An antibody Fv against a Chloroflexia nucleotidyltransferase family protein

The surface this antibody covered, on a nucleotidyltransferase family protein from a Chloroflexia bacterium, combined a partly greasy helical stretch with neighboring strands and loops rich in charged residues. All structures here were computed, so every effect on binding is a prediction rather than a measurement.

The target sequence: MTEGSDKRVPPDVQALLRTLKAHSVEFVVAGSVAVEAWGADVGVPGDLDIVPATNRRNLERLVNAMRQVDAQSWPVTGRWVSGDGGETTWEEYVDNDPRRGQPQPDADPDNIETLDSLFSTRHGELDIVPRISGTFEELIHRAAVLTVRGVDNVDVMSIDDLLVHLTVPRRKKDVGRVAVLRGRQRESSRS

The starting Fv: VH: QVQLVQSGAEVKKPGSSVKVSCKASGGTFSDLVISWVRQAPGQGLEWMGGINVLLDLPNYAQKFQGRVTITADESTSTAYMELSSLRSEDTAVYYCARDLVSYRGGRPYGLGQIEIWGQGTTVTVSS VL: QSALTQPASVSASPGQSITISCTGTSSFTDYMDIVSWYQQHPGKAPKLLIFDASNRASGVSHRFSGSKSGNTASLTISGLQAEDEADYYCASTDYRYRLVFGTGTKVTVL

Predicted complex (target, then binder):
Amino acid sequence: MTEGSDKRVPPDVQALLRTLKAHSVEFVVAGSVAVEAWGADVGVPGDLDIVPATNRRNLERLVNAMRQVDAQSWPVTGRWVSGDGGETTWEEYVDNDPRRGQPQPDADPDNIETLDSLFSTRHGELDIVPRISGTFEELIHRAAVLTVRGVDNVDVMSIDDLLVHLTVPRRKKDVGRVAVLRGRQRESSRS
Amino acid sequence: QVQLVQSGAEVKKPGSSVKVSCKASGGTFSDLVISWVRQAPGQGLEWMGGINVLLDLPNYAQKFQGRVTITADESTSTAYMELSSLRSEDTAVYYCARDLVSYRGGRPYGLGQIEIWGQGTTVTVSS
Amino acid sequence: QSALTQPASVSASPGQSITISCTGTSSFTDYMDIVSWYQQHPGKAPKLLIFDASNRASGVSHRFSGSKSGNTASLTISGLQAEDEADYYCASTDYRYRLVFGTGTKVTVL
């Protein structure tokens, strides 16, 4: 952990997932954490990506979970700084700091646009994506229930849906991930 | 500038297959998403499928799932579309095209930004 | 039926403006902001006019503009000219990144 540095802190995926589940948020894990849950080596994830259910009650639960972790919208006006004992505190950038973003509206369960964003939290970055290769409702019926970073009963994007998402983005790092996902897909078909 | 050149016209019998090639030049082939779009005489445009060349990941329109196979050969910079179990309704001009990612909020969201088209390949299916 | 519906034809005199609608089924409401529009003259490949609902492609006349509202995207051609007589298609993607073309609109310049 880089102390007092401007370098990004990797997300505490376990803490984020436990917070979301404690608030009864319905969501599907996407992105590199989902790929990892299927067995691919993704290195150190930059964030935790989730696709939440977008009904009003679930968005209220999501906003409450986000408040518990003090989520700040990108572009951020400060950073989280680790202190002694592992606690984090928010440190505002001074007004002329080139890293300082413009203040953003608070997350609002009545305005999905305030939630469709990357957030900086006490536990690292949380990326709320109402849709990656579908909405929650489109993804959930194919989702797998997996253990993710020691957290049980997490809904994770299916291999098929992850592969569909990859038909569009172009990254060399995805070549190995696709190979692992295809291997797992073939094993599932045969069993 | 990327250019796409397709194989020549074909006449086929019902029940057979056709394989159309699309050779890319003037760019990096592995960076491309290649879409296949057909147009029957007097009809509209119909997307058949496409392929992310780098990842070797095809995606198919539901109507053609099971009949179409889209592949890419990086060594020859050539994409292929094979349509099986041909019927008279498959008579059309078949285009390959370079498809670009559309973004929403800085995230990749879909396709549909197609500026570069092959010249088209006429496939005639006659009994 | 295509998931993206356009009027079959639209006609107007030179100098007038026309608007072509592209209406998606309810499942397309979230995808109308990435609609693209194509112009096609007989015997030619389609030409991209508009992408991401309102962005003009390179080299396309400012007489072409795009917009969207809800599950409907619109292409407006102002100052209609004889060479604008063509077929016009909208397109968008569904949630599995499958591209869908609209039903097409024949524009006639009177």

Numbering runs sequentially along each chain, not by an antibody scheme. Each mutant was compared with the parent sequence, meaning the best design up to that point.

With heavy-chain Asp31Glu and light-chain Tyr95Asp, computed affinity declined relative to the parent sequence. Asp31 had hydrogen-bonded through its backbone to the target's Arg170, while Tyr95 lay against the target's Gly134 and Glu138. The mutant could not be placed reliably. An aspartate beside Glu138 may have been repelled, though neither substitution was tested alone.

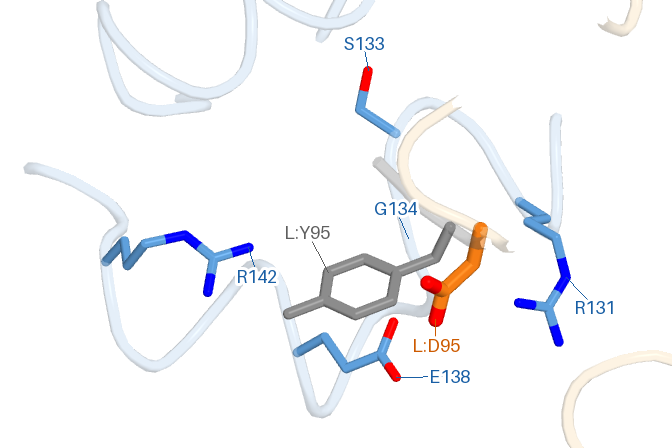
Light-chain Tyr95Asp near the target's Gly134 and Glu138, with the old side chain gray, the new one orange and target residues blue. The close-ups each come from a single predicted structure, whose polar contacts are dashed; the description keeps to bonds found in a majority of the models.

Heavy-chain Leu32Asn/Leu57Trp severely undermined the predicted interaction. Leu32 had only grazed the target's Arg170, but Leu57, in CDR-H2, nestled among the target's Leu163, Leu166, Thr167 and Val178. No dependable binding mode emerged. Tryptophan may be too bulky for that patch, although Asn32 could have contributed.

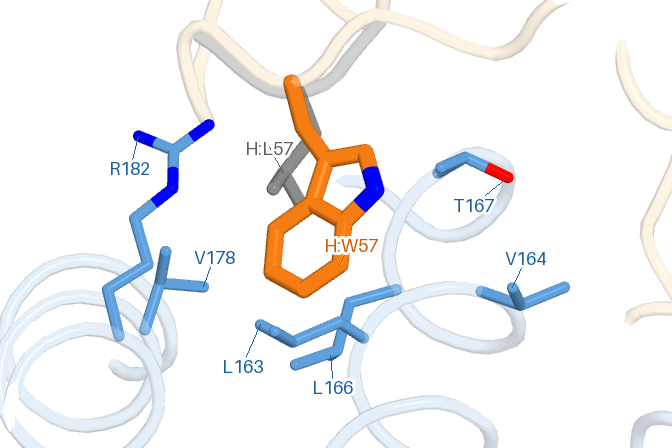
Heavy-chain Leu57Trp, overlaid on the parent's pose, among the target's Leu163, Leu166, Thr167 and Val178.

The heavy-chain Leu54Trp/Arg107Tyr mutant was predicted to engage the target far less strongly than the parent. Leu54 had rested against the target's Arg170, Arg171 and Val175. Arg107, in CDR-H3, had formed salt bridges with the target's Asp116 and Asp127, which an uncharged tyrosine cannot do. The mutant's position was uncertain, and either substitution could have been responsible.

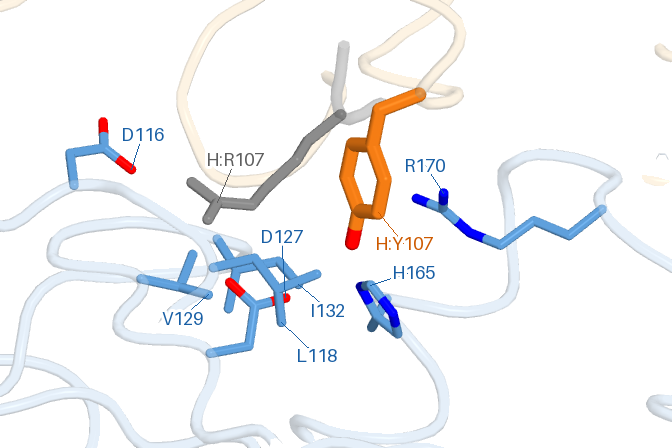
Heavy-chain Arg107Tyr near the target's Asp116, Asp127 and Val129.

In silico, the affinity of heavy-chain Asp31Asn was on par with the parent's. The hydrogen bond to the target's Arg170 survived, as one made by the binder's backbone might, suggesting that the negative charge mattered little. Heavy-chain Asn59 also picked up a contact with the target's Thr167, but the parent sequence was retained.

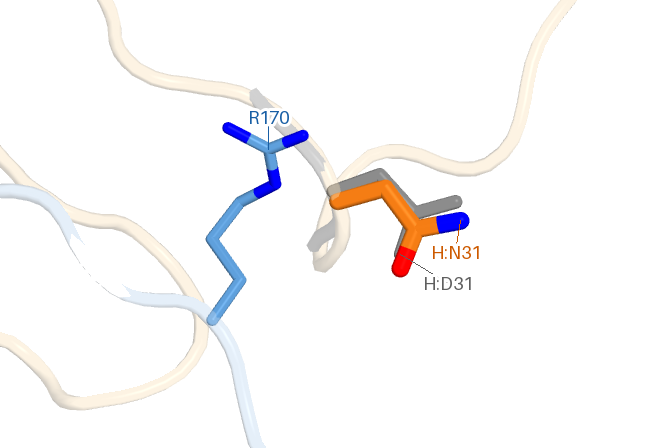
Heavy-chain Asp31Asn beside the target's Arg170.

Heavy-chain Val33Ile/Tyr109Leu reinforced the modelled interaction and became the parent sequence. Val33, in CDR-H1, had hardly reached the target, whereas isoleucine, one carbon larger, settled against the target's Val168 and Arg170. Leu109 gave up the tyrosine's hydrogen bond and packing with the target's Arg131, and heavy-chain Asn59 again met the target's Thr167. Better filling at position 33 is a plausible explanation, but the pair was not separated.

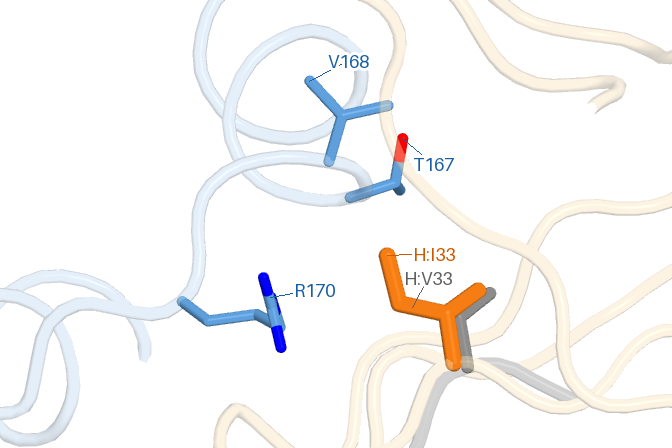
Heavy-chain Val33Ile with the target's Thr167, Val168 and Arg170.

Combining heavy-chain Asn59Phe with light-chain Tyr95Arg gave a mutant expected to bind much more weakly. Asn59 had touched the target's Thr167, and Tyr95 had covered the target's Ser133, Gly134 and Glu138. No trustworthy complex was obtained. Both charged replacements for Tyr95 had now fared poorly, hinting that its flat ring suits this surface, though each came with a second substitution.

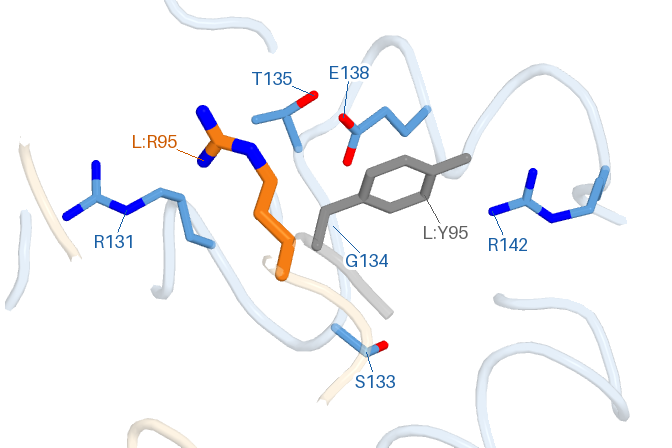
Light-chain Tyr95Arg near the target's Arg131, Gly134, Glu138 and Arg142.

Predicted affinity fell steeply with light-chain Arg96Tyr. This CDR-L3 arginine had paired with the target's Asp161 and leaned on its Val164, while sitting close to the like charge of its Arg142. With tyrosine there, the Fv found no convincing placement. The salt bridge was probably worth more than any relief from repulsion.

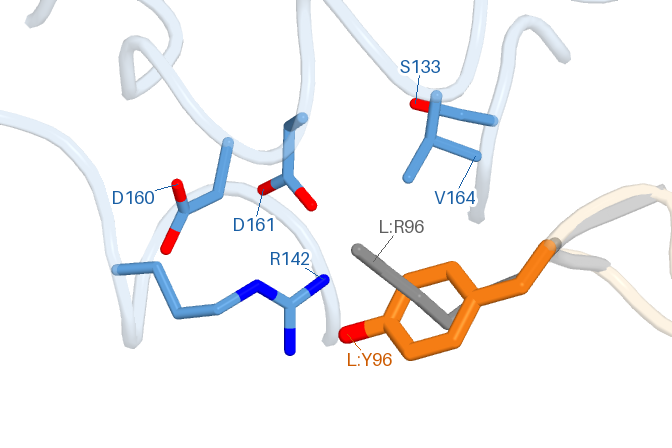
Light-chain Arg96Tyr, overlaid on the parent's pose, near the target's Arg142, Asp161 and Val164.

Heavy-chain Leu57Ser greatly weakened the computed interaction. A small, polar serine could hardly replace leucine's contacts with the target's Leu163, Leu166, Thr167 and Val178, and the modelled complex became unreliable. Made alone, this substitution showed that position 57 mattered, most likely by burying greasy surface.

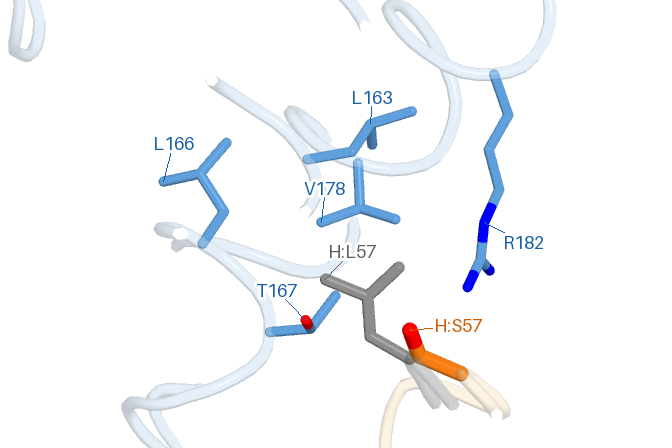
Heavy-chain Leu57Ser facing the target's Leu163, Leu166, Thr167 and Val178.

The heavy-chain Leu54Phe/Leu57Ala mutant was modelled as binding far less tightly than the parent. Leu54 had been lying along the target's Arg170, Arg171, Lys172 and Val175, and the mutant's pose was unresolved. Alanine, like serine, would leave the patch at position 57 underfilled, so the phenylalanine could not be judged separately.

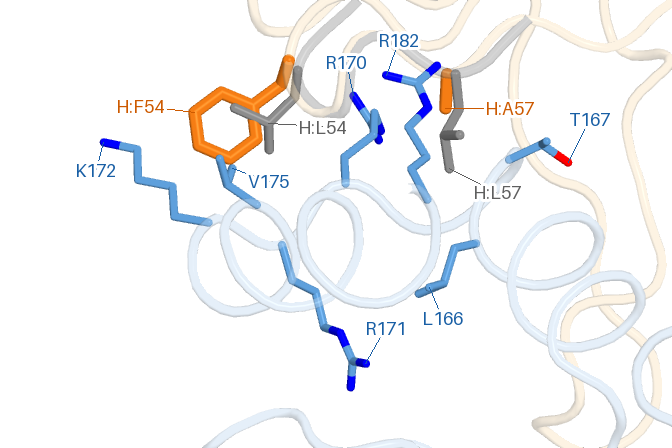
Heavy-chain Leu54Phe/Leu57Ala, overlaid on the parent's pose, near the target's Leu166, Thr167, Arg170 and Val175.

For heavy-chain Arg107Ser/Leu109Gln, computed affinity dropped sharply. Beyond its salt bridges, Arg107 had hydrogen-bonded to the backbone of the target's Ser117 and Ile128 and lain against its Val129. Leu109 had no lasting target contact. The mutant could not be positioned with any certainty, and losing the arginine's reach and charge seems the likelier cause.

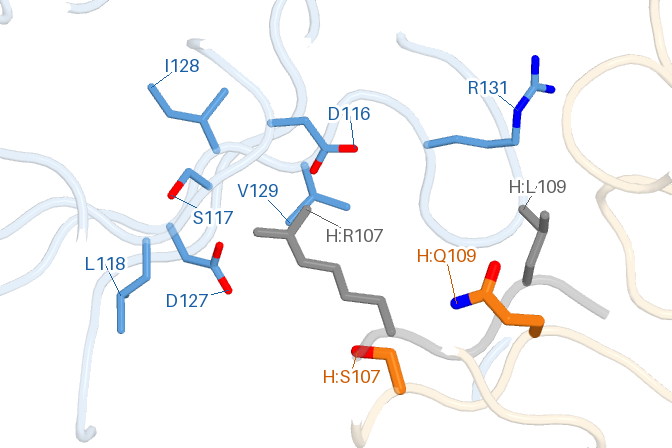
Heavy-chain Arg107Ser/Leu109Gln near the target's Asp116, Asp127, Val129 and Arg131.

Heavy-chain Gly105Lys strengthened the predicted interaction and was carried forward. Glycine had made no consistent contact, but lysine formed a salt bridge with the target's Glu113 and hydrogen bonds to the backbone of its Glu113 and Asp116. Heavy-chain Arg104 also paired with that glutamate, although light-chain Asp30 came close to its like charge. A long, positive side chain apparently suited this acidic patch.

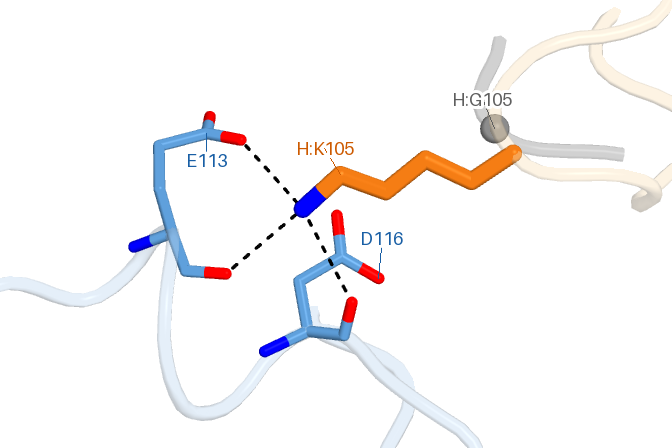
Heavy-chain Gly105Lys beside the target's Glu113 and Asp116.

The mutant carrying heavy-chain Val101Pro and light-chain Tyr31Thr was predicted to bind more strongly, and became the parent sequence. Proline kept valine's contact with the target's Val168, while threonine lost tyrosine's contact with the target's Arg131. Heavy-chain Lys105 and Arg107 shed hydrogen bonds to the target's backbone, and light-chain Asp30 no longer sat near the target's Glu113. These contacts do not clearly explain the gain, though proline may have stiffened CDR-H3.

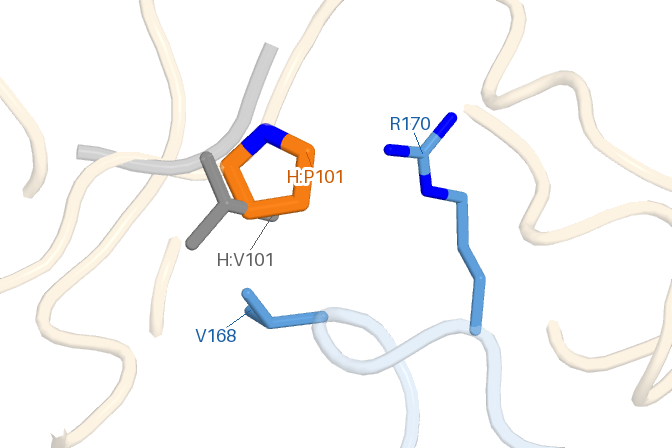
Heavy-chain Val101Pro with the target's Val168 and Arg170.

In silico, heavy-chain Leu54Glu/Arg107His had much lower affinity than the parent. Of leucine's partners on the target, Glu54 kept only Val175. His107 hydrogen-bonded to the target's Asp127 and still touched its Val129, but the salt bridges were gone. Heavy-chain Asp31 and Ile33 also let go of the target's Arg170, and new contacts around its Pro169 evidently did not compensate.

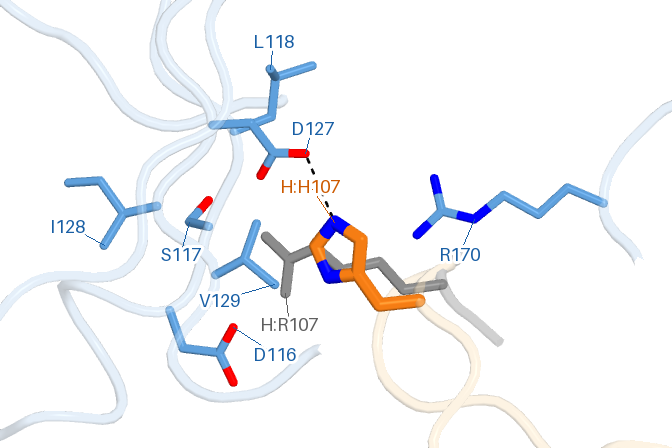
Heavy-chain Arg107His near the target's Asp116, Asp127 and Val129.

Heavy-chain Gly110Pro with light-chain Tyr97Phe badly eroded the modelled interaction. Pro110 pressed against the target's Val168, which glycine had just brushed. Phe97 stayed against the target's Val164, His165 and Val168 but, lacking a hydroxyl, lost the hydrogen bond to the backbone of its Ser133. Heavy-chain Leu57 also slipped off the target's Leu163. The missing hydroxyl, a loop strained by proline, or both could account for this.

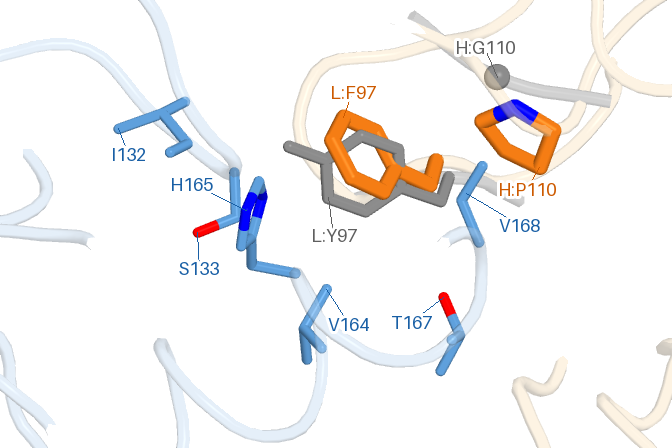
Light-chain Tyr97Phe and heavy-chain Gly110Pro near the target's Ser133, Val164, His165 and Val168.

The heavy-chain Pro101Trp mutant was expected to hold the target far more weakly than the parent. Both valine and proline had fitted against the target's Val168, whereas tryptophan yielded no credible pose. The site probably has room only for a compact side chain.

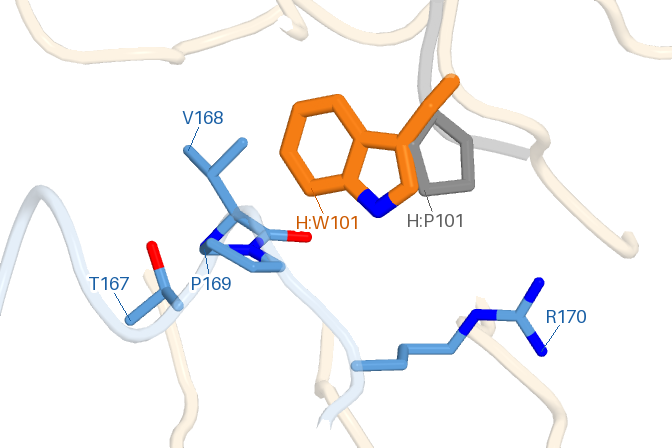
Heavy-chain Pro101Trp near the target's Thr167, Val168, Pro169 and Arg170.

The best design overall carried heavy-chain Val33Ile/Val101Pro/Gly105Lys/Tyr109Leu and light-chain Tyr31Thr. It was predicted to bind far better than the starting Fv, with a confidently modelled interface.

Its sequence: VH: QVQLVQSGAEVKKPGSSVKVSCKASGGTFSDLIISWVRQAPGQGLEWMGGINVLLDLPNYAQKFQGRVTITADESTSTAYMELSSLRSEDTAVYYCARDLPSYRKGRPLGLGQIEIWGQGTTVTVSS VL: QSALTQPASVSASPGQSITISCTGTSSFTDTMDIVSWYQQHPGKAPKLLIFDASNRASGVSHRFSGSKSGNTASLTISGLQAEDEADYYCASTDYRYRLVFGTGTKVTVL

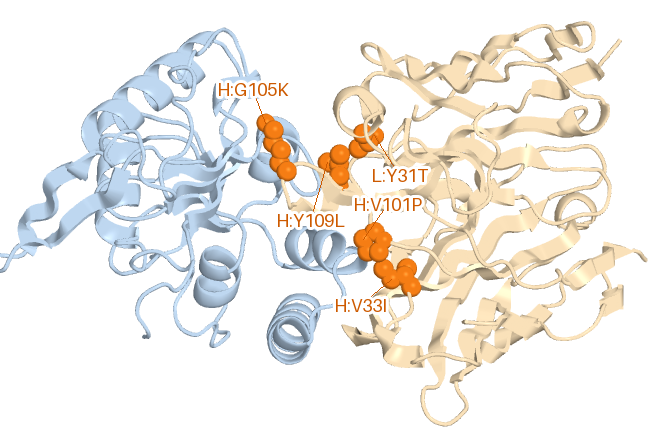
The whole final complex, with the target pale blue, the binder pale orange and side chains that differ from the start as orange spheres.

For this target, the predictions favor moderately sized hydrophobic side chains over the helical stretch: heavy-chain Leu57 against the target's Leu163, Leu166 and Val178, and a compact residue at heavy-chain 101 against its Val168. They also favor positive charge facing its acidic residues, with heavy-chain Lys105 near Glu113 and Asp116, and light-chain Arg96 at Asp161. Support for heavy-chain Ile33, Leu54 and Arg107, and light-chain Tyr95 and Tyr97, came only from paired substitutions, so it is less certain. The changes to avoid are shrinking heavy-chain Leu57, putting tryptophan at heavy-chain 101, and removing the arginine at light-chain 96 or, probably, heavy-chain 107.